Designing a minibinder against a Shewanella DUF4303 protein

The target is a DUF4303 domain-containing protein from Shewanella, and the sequence used here may cover just one domain of it.

Target sequence: MTLDYALMARIKAEILRFTTVEVEQFLFAHPDKTFYAFAFDTHAEYAELNLCFNTEVDFQQRLAYYQSGEFAASYQSPEAIQELKFNTGDWEYQCFSTCYLLSEDELQVIQQSLPEDDFSEWEEIARQIRAVFTECLVQFTQTEVYQAIPKTDGFMAFSIDHDEDVADMLAARCL

Starting minibinder, 63 residues: MDIEERFRRDYAEFERRMAARGGVSKKAYFFSAFDFYRSYWHEIRDLPRLRRAFYEEVRARLR

A model of the two together, with the target as the first chain:
């Protein structure tokens, strides 16, 4: 089963509008910050989009915290450090804004069309929503609001779902 | 009681009710859990570990 075409188009438009508005407001509230990454942190099965930023200073503070604690041995290799750096759950500005892309009415319509005990159709819908987040991130990177983000060298914009490993996301981007 | 403790307690009660009913379809379970989660959203949005734990519990029940 796939999402209705009109609903998909509304979802795409809302993702771009929401991201543009919220990033612009965030930058206005943090005029002296420079960021090394921006992320969509998503829960596709809940149609949930979280916006995330991090700074190098805040990353270094978090790394130092982990390296001084009981898990210090786990944060020494370059690979582990890089995985921490791009783990949005450890970012200072994780989830600074969030939206849900399906209203209660839209969810009711979809729910009525789903089988009672074969959840694979909802999982397919979630897969489509996940792909839309990636598409919309690419579209967002073409906007003036994105270009206005104060960025370090090597700034990275990415989309990651709660299902996905940071290591796999990083490997895919080496292309 | 802080919001994280209240959410965990209320989620445990939700799970007990769903288990006690028997015969609850995957669809009915998922959309009930989704409604439960959304009712807390404004209070738990800044607790990503709590949100992830809930998400993993729901997925485990749908297998």
């Amino acid at each position: 089963m796939t999402l209705d075409y009109a609903l998909m188009a509304r979802i795409k438009a809302e993702i771009l509008r929401f991201t543009t508005v919220e990033v612009e407001q965030f930058l206005f509230a943090h005029p002296d910050k420079t960021f090394y990454a921006f992320a969509f942190d998503t829960h596709a099965e809940y149609a949930e989009l979280n916006l995330c930023f991090n700074t190098e200073v805040d990353f270094q503070q978090r790394l130092a915290y982990y390296q001084s604690g009981e898990f210090a041995a786990s944060y020494q290799s370059p690979e582990a450090i890089q995985e921490l750096k791009f783990n949005t759950g450890d970012w200072e500005y994780q989830c600074f804004s969030t939206c849900y892309l399906l209203s209660e009415d839209e969810l009711q319509v979809i729910q009525q069309s789903l089988p009672e005990d074969d959840f694979s159709e909802w999982e397919e819908i979630a897969r489509q929503i996940r792909a839309v987040f990636t598409e919309c991130l690419v579209q967002f990177t073409q906007t003036e609001v994105y270009q206005a983000i104060p960025k370090t060298d090597g700034f990275m914009a990415f989309s990651i779902d709660h299902d996905e490993d940071v290591a796999d996301m990083l490997a895919a981007r080496c292309l | 009681m802080d919001i994280e403790e209240r959410f965990r307690r209320d989620y445990a009660e939700f799970e007990r009710r769903m288990a006690a009913r028997g015969g609850v379809s995957k669809k009915a379970y998922f959309f009930s859990a989704f409604d439960f989660y959304r009712s807390y959203w404004h209070e738990i949005r800044d607790l990503p570990r709590l949100r992830r734990a809930f998400y993993e519990e729901v997925r485990a029940r749908l297998r």

The target site spans strand residues D41, H43, E48 and Y100, helical residues E45, Y46, Q111, F119 and W122, and the loops from L114 to D117 and H162 to D165. The binder meets it mainly with its second and third helices.

All structures and binding outcomes here are computed predictions, not measurements. Each round changes binder residues in the parent, the best design so far.

Problem 1. Does binding survive F31->R intact?

Solution. No, it is predicted to weaken. In the binder's second helix, F31 rests against target Q111 and L114, whereas the arginine variant cannot be placed reliably. In this parent, a charged side chain seems a poor substitute for the ring. The change is dropped.

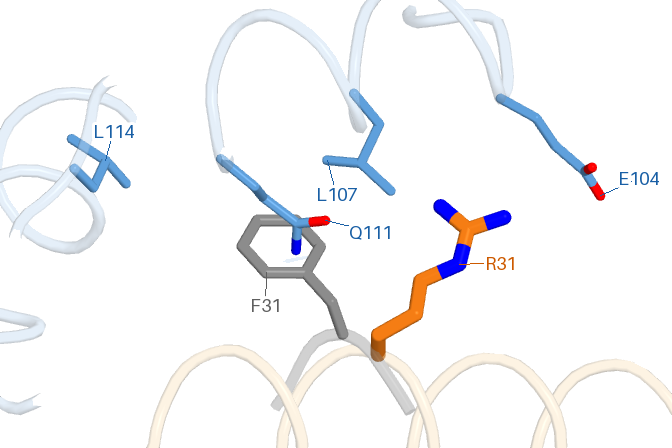
Binder F31->R, with the old side chain gray, the new one orange, and target E104, L107, Q111 and L114 blue. Each close-up shows one of several predicted models, with close polar atoms joined by dashes; only those that persist from model to model count as bonds in the text.

Problem 2. Would you say D2->T, Y37->E and R38->Y together push affinity up or down?

Solution. Up, by prediction. Binder position 2 makes no lasting contact either way. In the second helix, Y37 lies against target Y46 and Y100 and hydrogen bonds to E48, while E37 only grazes target H162. Binder R38 bonds to the backbone of target L102, while Y38 nestles against target H43, Y46 and E48 and bonds to E48 and Y100.

The pose shifts, bringing binder F34 onto target H43, E45 and H162. A tyrosine may serve this aromatic and polar patch better from position 38, though no change is tested alone. All three enter the new parent.

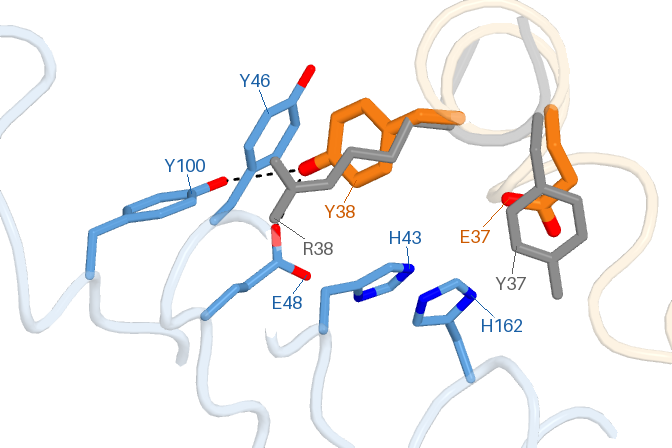
Binder R38->Y and Y37->E near target H43, Y46, E48, Y100 and H162, with the old binder laid onto the new pose.

Problem 3. If we make S25->Y, do we lose affinity?

Solution. Yes, predicted affinity falls sharply. Binder S25, in the loop before the second helix, hydrogen bonds to the side chain and backbone of target E116. The variant has no dependable pose, perhaps because tyrosine is too bulky for that close approach. S25 stays.

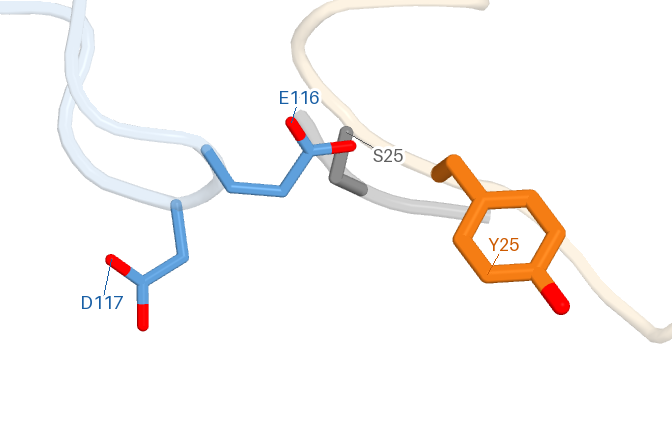
Binder S25->Y beside target E116 and D117.

Problem 4. Is binding lost with P48->R?

Solution. No, predicted binding gains. In the binder's third helix, P48 simply touches target N87. Arginine reaches further, forming a salt bridge with target D41, lying against I160, and hydrogen bonding to N87, T88 and the backbones of D161 and E164. Binder R45 gives up its bonds to target D41, N87 and T88, so position 48 may be the better place from which to supply this pocket with positive charge. This variant becomes the parent.

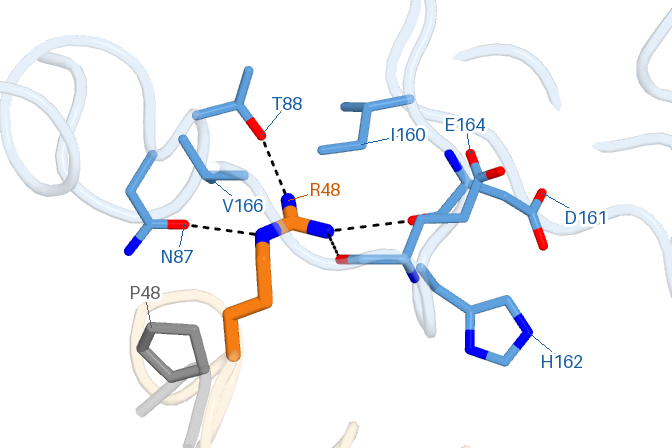
Binder P48->R among target N87, T88, I160, D161 and E164.

Problem 5. Is binding enhanced by combining F30->Y, D46->N and Y55->L?

Solution. No, it is predicted to be greatly diminished. Binder Y30, in the second helix, adds hydrogen bonds to target E45 and W122. However, the binder's loop position 46 loses its salt bridge to target R62 and its backbone bond to N87, and L55 in the third helix loses target H162. These losses may outweigh the gains, but the blame cannot be apportioned. The parent stands.

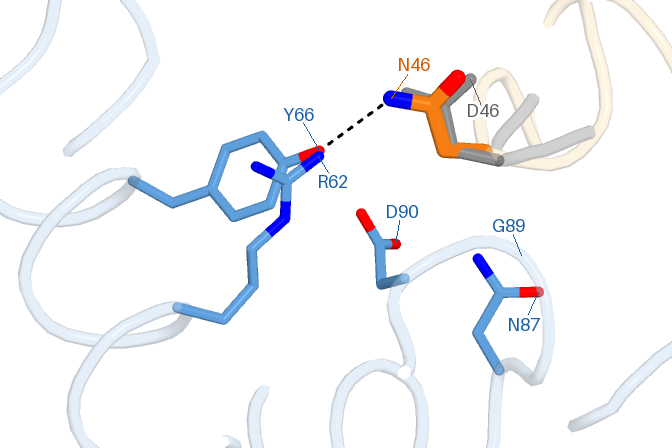
Binder D46->N near target R62, Y66, N87, G89 and D90.

Problem 6. Does binding survive F31->R in the current parent?

Solution. No, modelled binding weakens severely. Binder F31 now contacts target W122 as well as Q111 and L114, and arginine again leaves the pose uncertain. This parent also appears to rely on the ring, and keeps it.

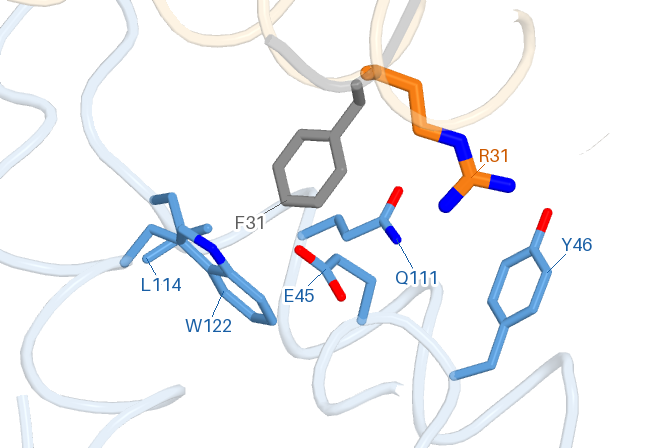
Binder F31->R, laid onto the parent's pose, near target Q111, L114 and W122.

Problem 7. In your opinion, which way do Y38->R, D46->P and Y55->F move affinity?

Solution. Far down, in the prediction. Binder R38 forms a salt bridge with target E48 and still bonds to Y100, but loses the ring's packing against H43 and E48. Binder P46 gives up target R62 and Y66, while F55 retains target H162 and D163. Positions 38 and 46 are the likelier causes, though neither is isolated. Nothing is carried forward.

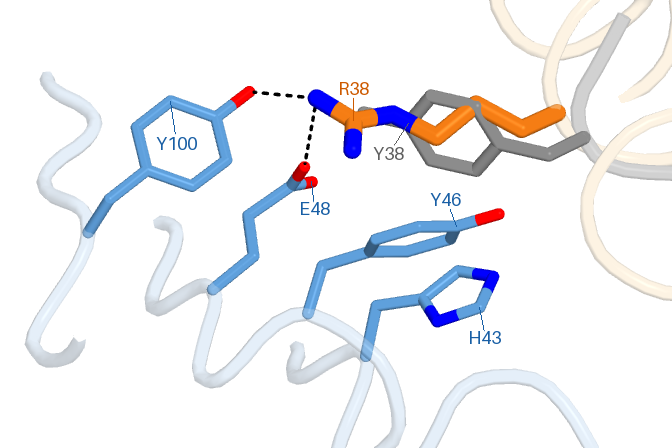
Binder Y38->R beside target H43, Y46, E48 and Y100.

Problem 8. If we make E43->R, do we lose affinity?

Solution. Yes, computed affinity drops steeply, and no reliable pose emerges. Binder E43, in the second helix, has no lasting contact with the target, so contacts do not explain this. Reversing its charge might disturb the binder itself. E43 stays.

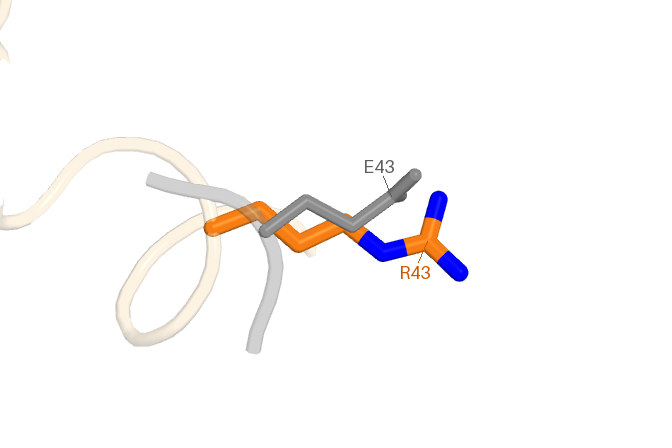
Binder E43->R, with no target residue near enough to draw.

Problem 9. Is binding lost with K27->W, W41->Q and D46->R?

Solution. Yes, predicted binding declines greatly. Binder K27, early in the second helix, forms a salt bridge with target E116 and bonds to the backbones of Q111, L114 and E116. Binder W41 covers target H43 and H162, and binder D46 pairs with target R62, which an arginine could repel. The variant cannot be positioned with confidence, and any of the changes could be responsible. All are discarded.

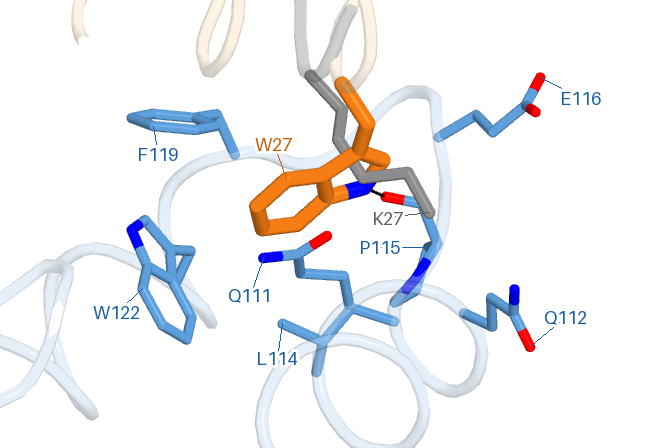
Binder K27->W near target Q111, L114, P115 and E116.

Problem 10. Is binding enhanced by the K27->N variant?

Solution. No, it is predicted to be essentially unaltered. Asparagine loses the salt bridge but keeps the backbone pairing with target E116, still touches L114, and bonds to the backbone of P115. Positive charge therefore seems dispensable here if the hydrogen bonding to this loop continues. The parent retains K27.

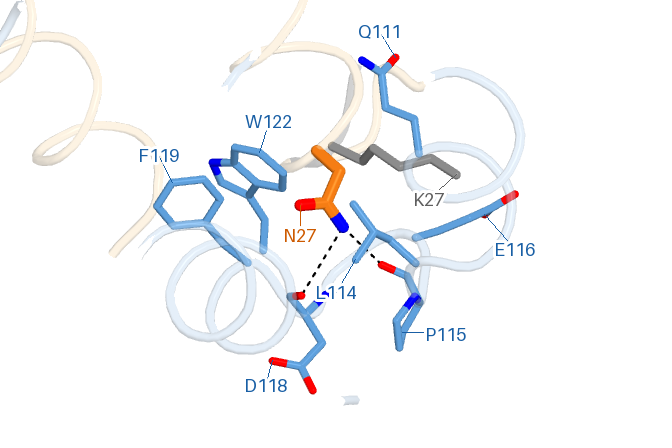
Binder K27->N near target Q111, L114, P115 and E116.

Problem 11. Does binding come through F31->L, W41->N and R59->N intact?

Solution. No, it is expected to weaken drastically, and the pose is unresolved. The changes remove the binder's rings at positions 31 and 41, along with the third-helix arginine that pairs with target D163. Shorter side chains plausibly fail to reach these partners, but their separate costs are unknown. The parent is unchanged.

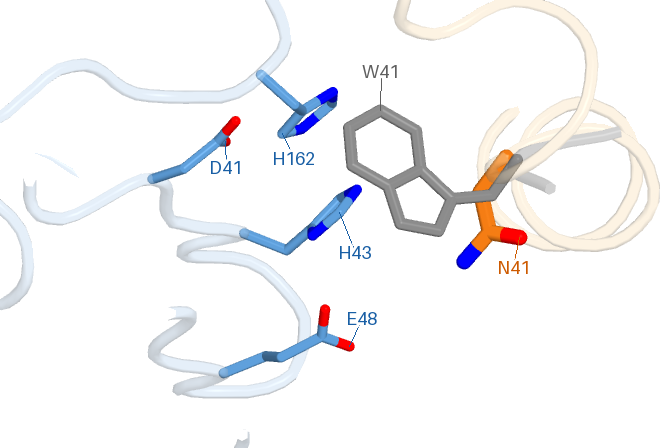
Binder W41->N, laid onto the parent's pose, near target D41, H43, E48 and H162.

Problem 12. Do you think F31->Y, D35->E and R59->F push affinity up or down?

Solution. Down, by a large predicted margin. Binder Y31 keeps target Q111 but loses L114 and W122. In the same helix, D35 hydrogen bonds to target Y46, which the longer E35 hardly brushes. Binder F59 trades the salt bridge with target D163 for contact with F119. Even conservative changes may spoil a close fit, though no single cause is established. None is kept.

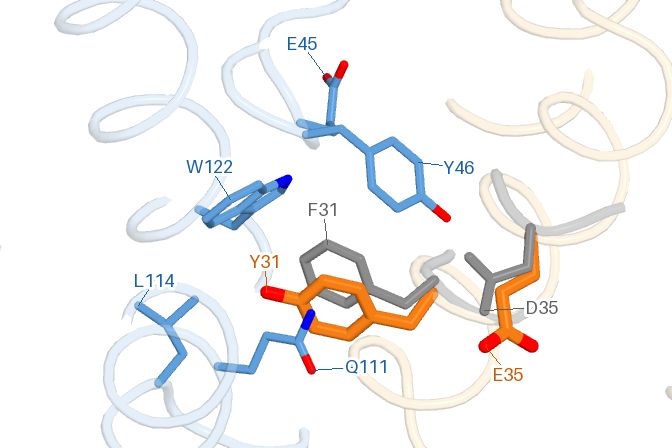
Binder F31->Y and D35->E near target Y46, Q111, L114 and W122.

Problem 13. If we make F34->V, do we lose affinity?

Solution. No, we gain predicted affinity. Midway along the binder's second helix, F34 contacts target H43, E45, Y46 and H162, while valine keeps only E45 and Y46. Binder E37 now hydrogen bonds to those histidines, and binder W41 to target E48. The smaller side chain may let its neighbors settle closer, although such bonds also appear in rounds 5 and 12 and so do not ensure improvement. V34 joins the parent.

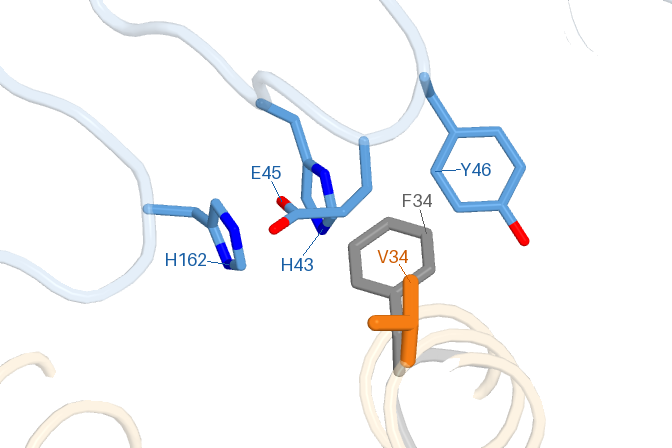
Binder F34->V among target H43, E45, Y46 and H162.

Problem 14. Is binding lost with F31->R, D46->N and Y55->L?

Solution. No, predicted binding is preserved. Binder R31 touches only target Q111, and binder L55 loses target H162. Binder N46 removes a negative charge near target D90 and gains a hydrogen bond to Y66.

All these changes featured in earlier losses. This parent's D46 already lacks the salt bridge to target R62, so replacing it may cost less, but the contacts do not explain why R31 is now tolerated. The parent stays.

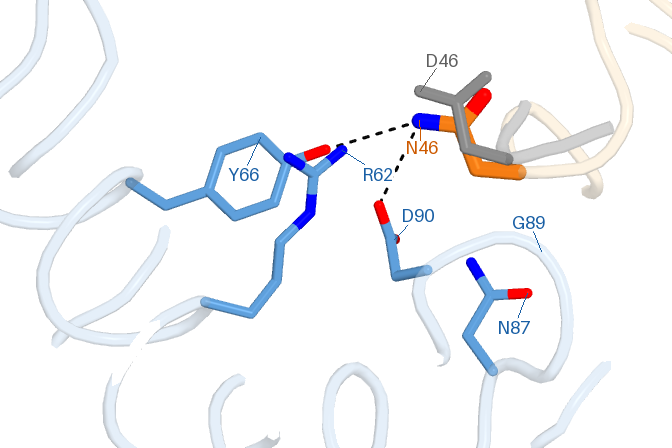
Binder D46->N beside target R62, Y66, N87, G89 and D90.

Problem 15. Does R52->F enhance binding to the target?

Solution. No, modelled binding is about the same. In the binder's third helix, R52 forms salt bridges with target D165 and D168, whereas phenylalanine leans on E164 and D165. The new packing may compensate, or the bridges may contribute little, as is common where water competes. R52 remains.

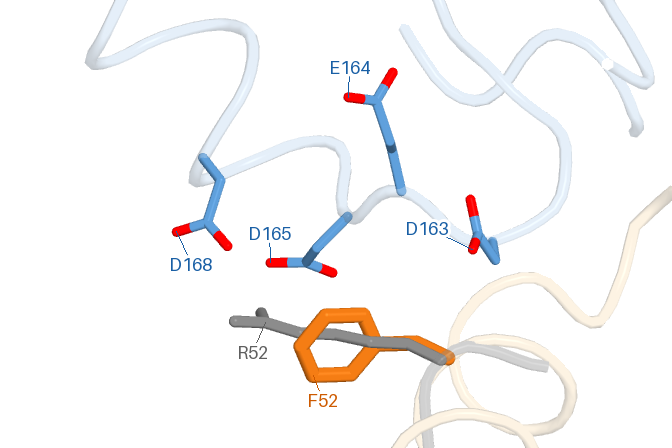
Binder R52->F near target D163, E164, D165 and D168.

Problem 16. Does binding survive F30->Y intact?

Solution. Yes, it is predicted to stay intact. Either ring sits against target E45, F119 and W122. The hydroxyl adds a hydrogen bond to E45, while binder E37 loses its bond to target H162. The shared aromatic packing probably matters most. The parent keeps F30.

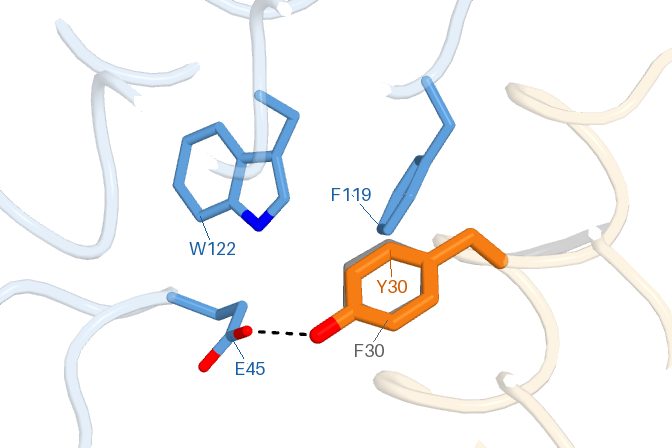
Binder F30->Y against target E45, F119 and W122.

Problem 17. Which way would you expect K27->E to push affinity?

Solution. Steeply down, by prediction, with no trustworthy pose. Glutamate puts a negative charge where binder K27 meets target E116 and the neighboring backbone. Since neutral asparagine is tolerated in round 10, repulsion from this acidic loop is a likelier cause than the missing salt bridge. K27 stays.

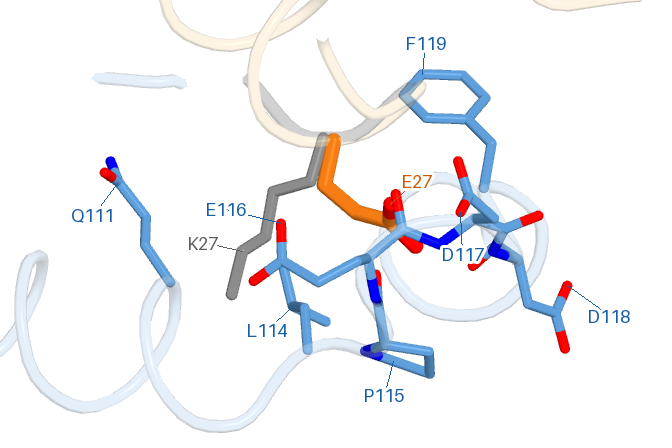
Binder K27->E, laid onto the parent's pose, near target L114, E116, D117 and D118.

The best design is that of round 13, carrying D2->T, F34->V, Y37->E, R38->Y and P48->R. It is predicted to bind far better than the start, with a confidently modelled interface.

Final sequence: MTIEERFRRDYAEFERRMAARGGVSKKAYFFSAVDFEYSYWHEIRDLRRLRRAFYEEVRARLR

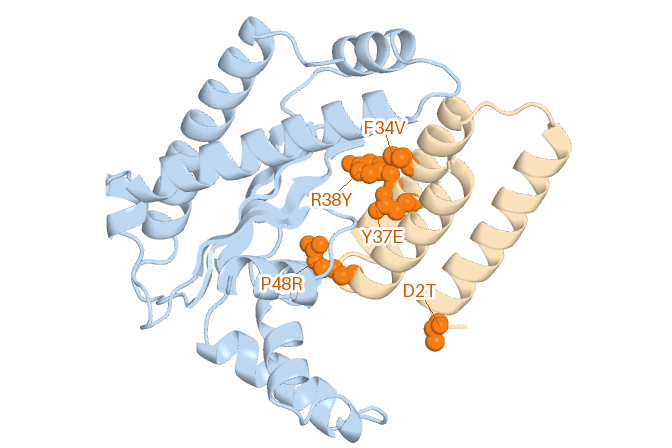
The final complex, with the target pale blue, the binder pale orange and side chains that differ from the start as orange spheres.

At the center of the site, the predictions favor a binder tyrosine at 38 bonding to target E48 and Y100, and a small hydrophobic residue at 34 against target E45 and Y46. Around them, binder E37 and W41 engage target H43 and H162, and binder D35 bonds to target Y46, though only position 34 in this group is tested alone. They also favor arginine at 48, reaching target D41 and nearby backbone. Binder R59 pairs with target D163, while the charge at 52 appears optional.

Toward target E116, the predictions favor a small serine at binder position 25 and lysine or asparagine at 27. Phenylalanine or tyrosine at 30 suits target F119 and W122, and phenylalanine is the safest choice at 31. They argue against a bulky ring at 25, an acid at 27 and arginine at 43, and against assuming that a change behaves alike in every parent.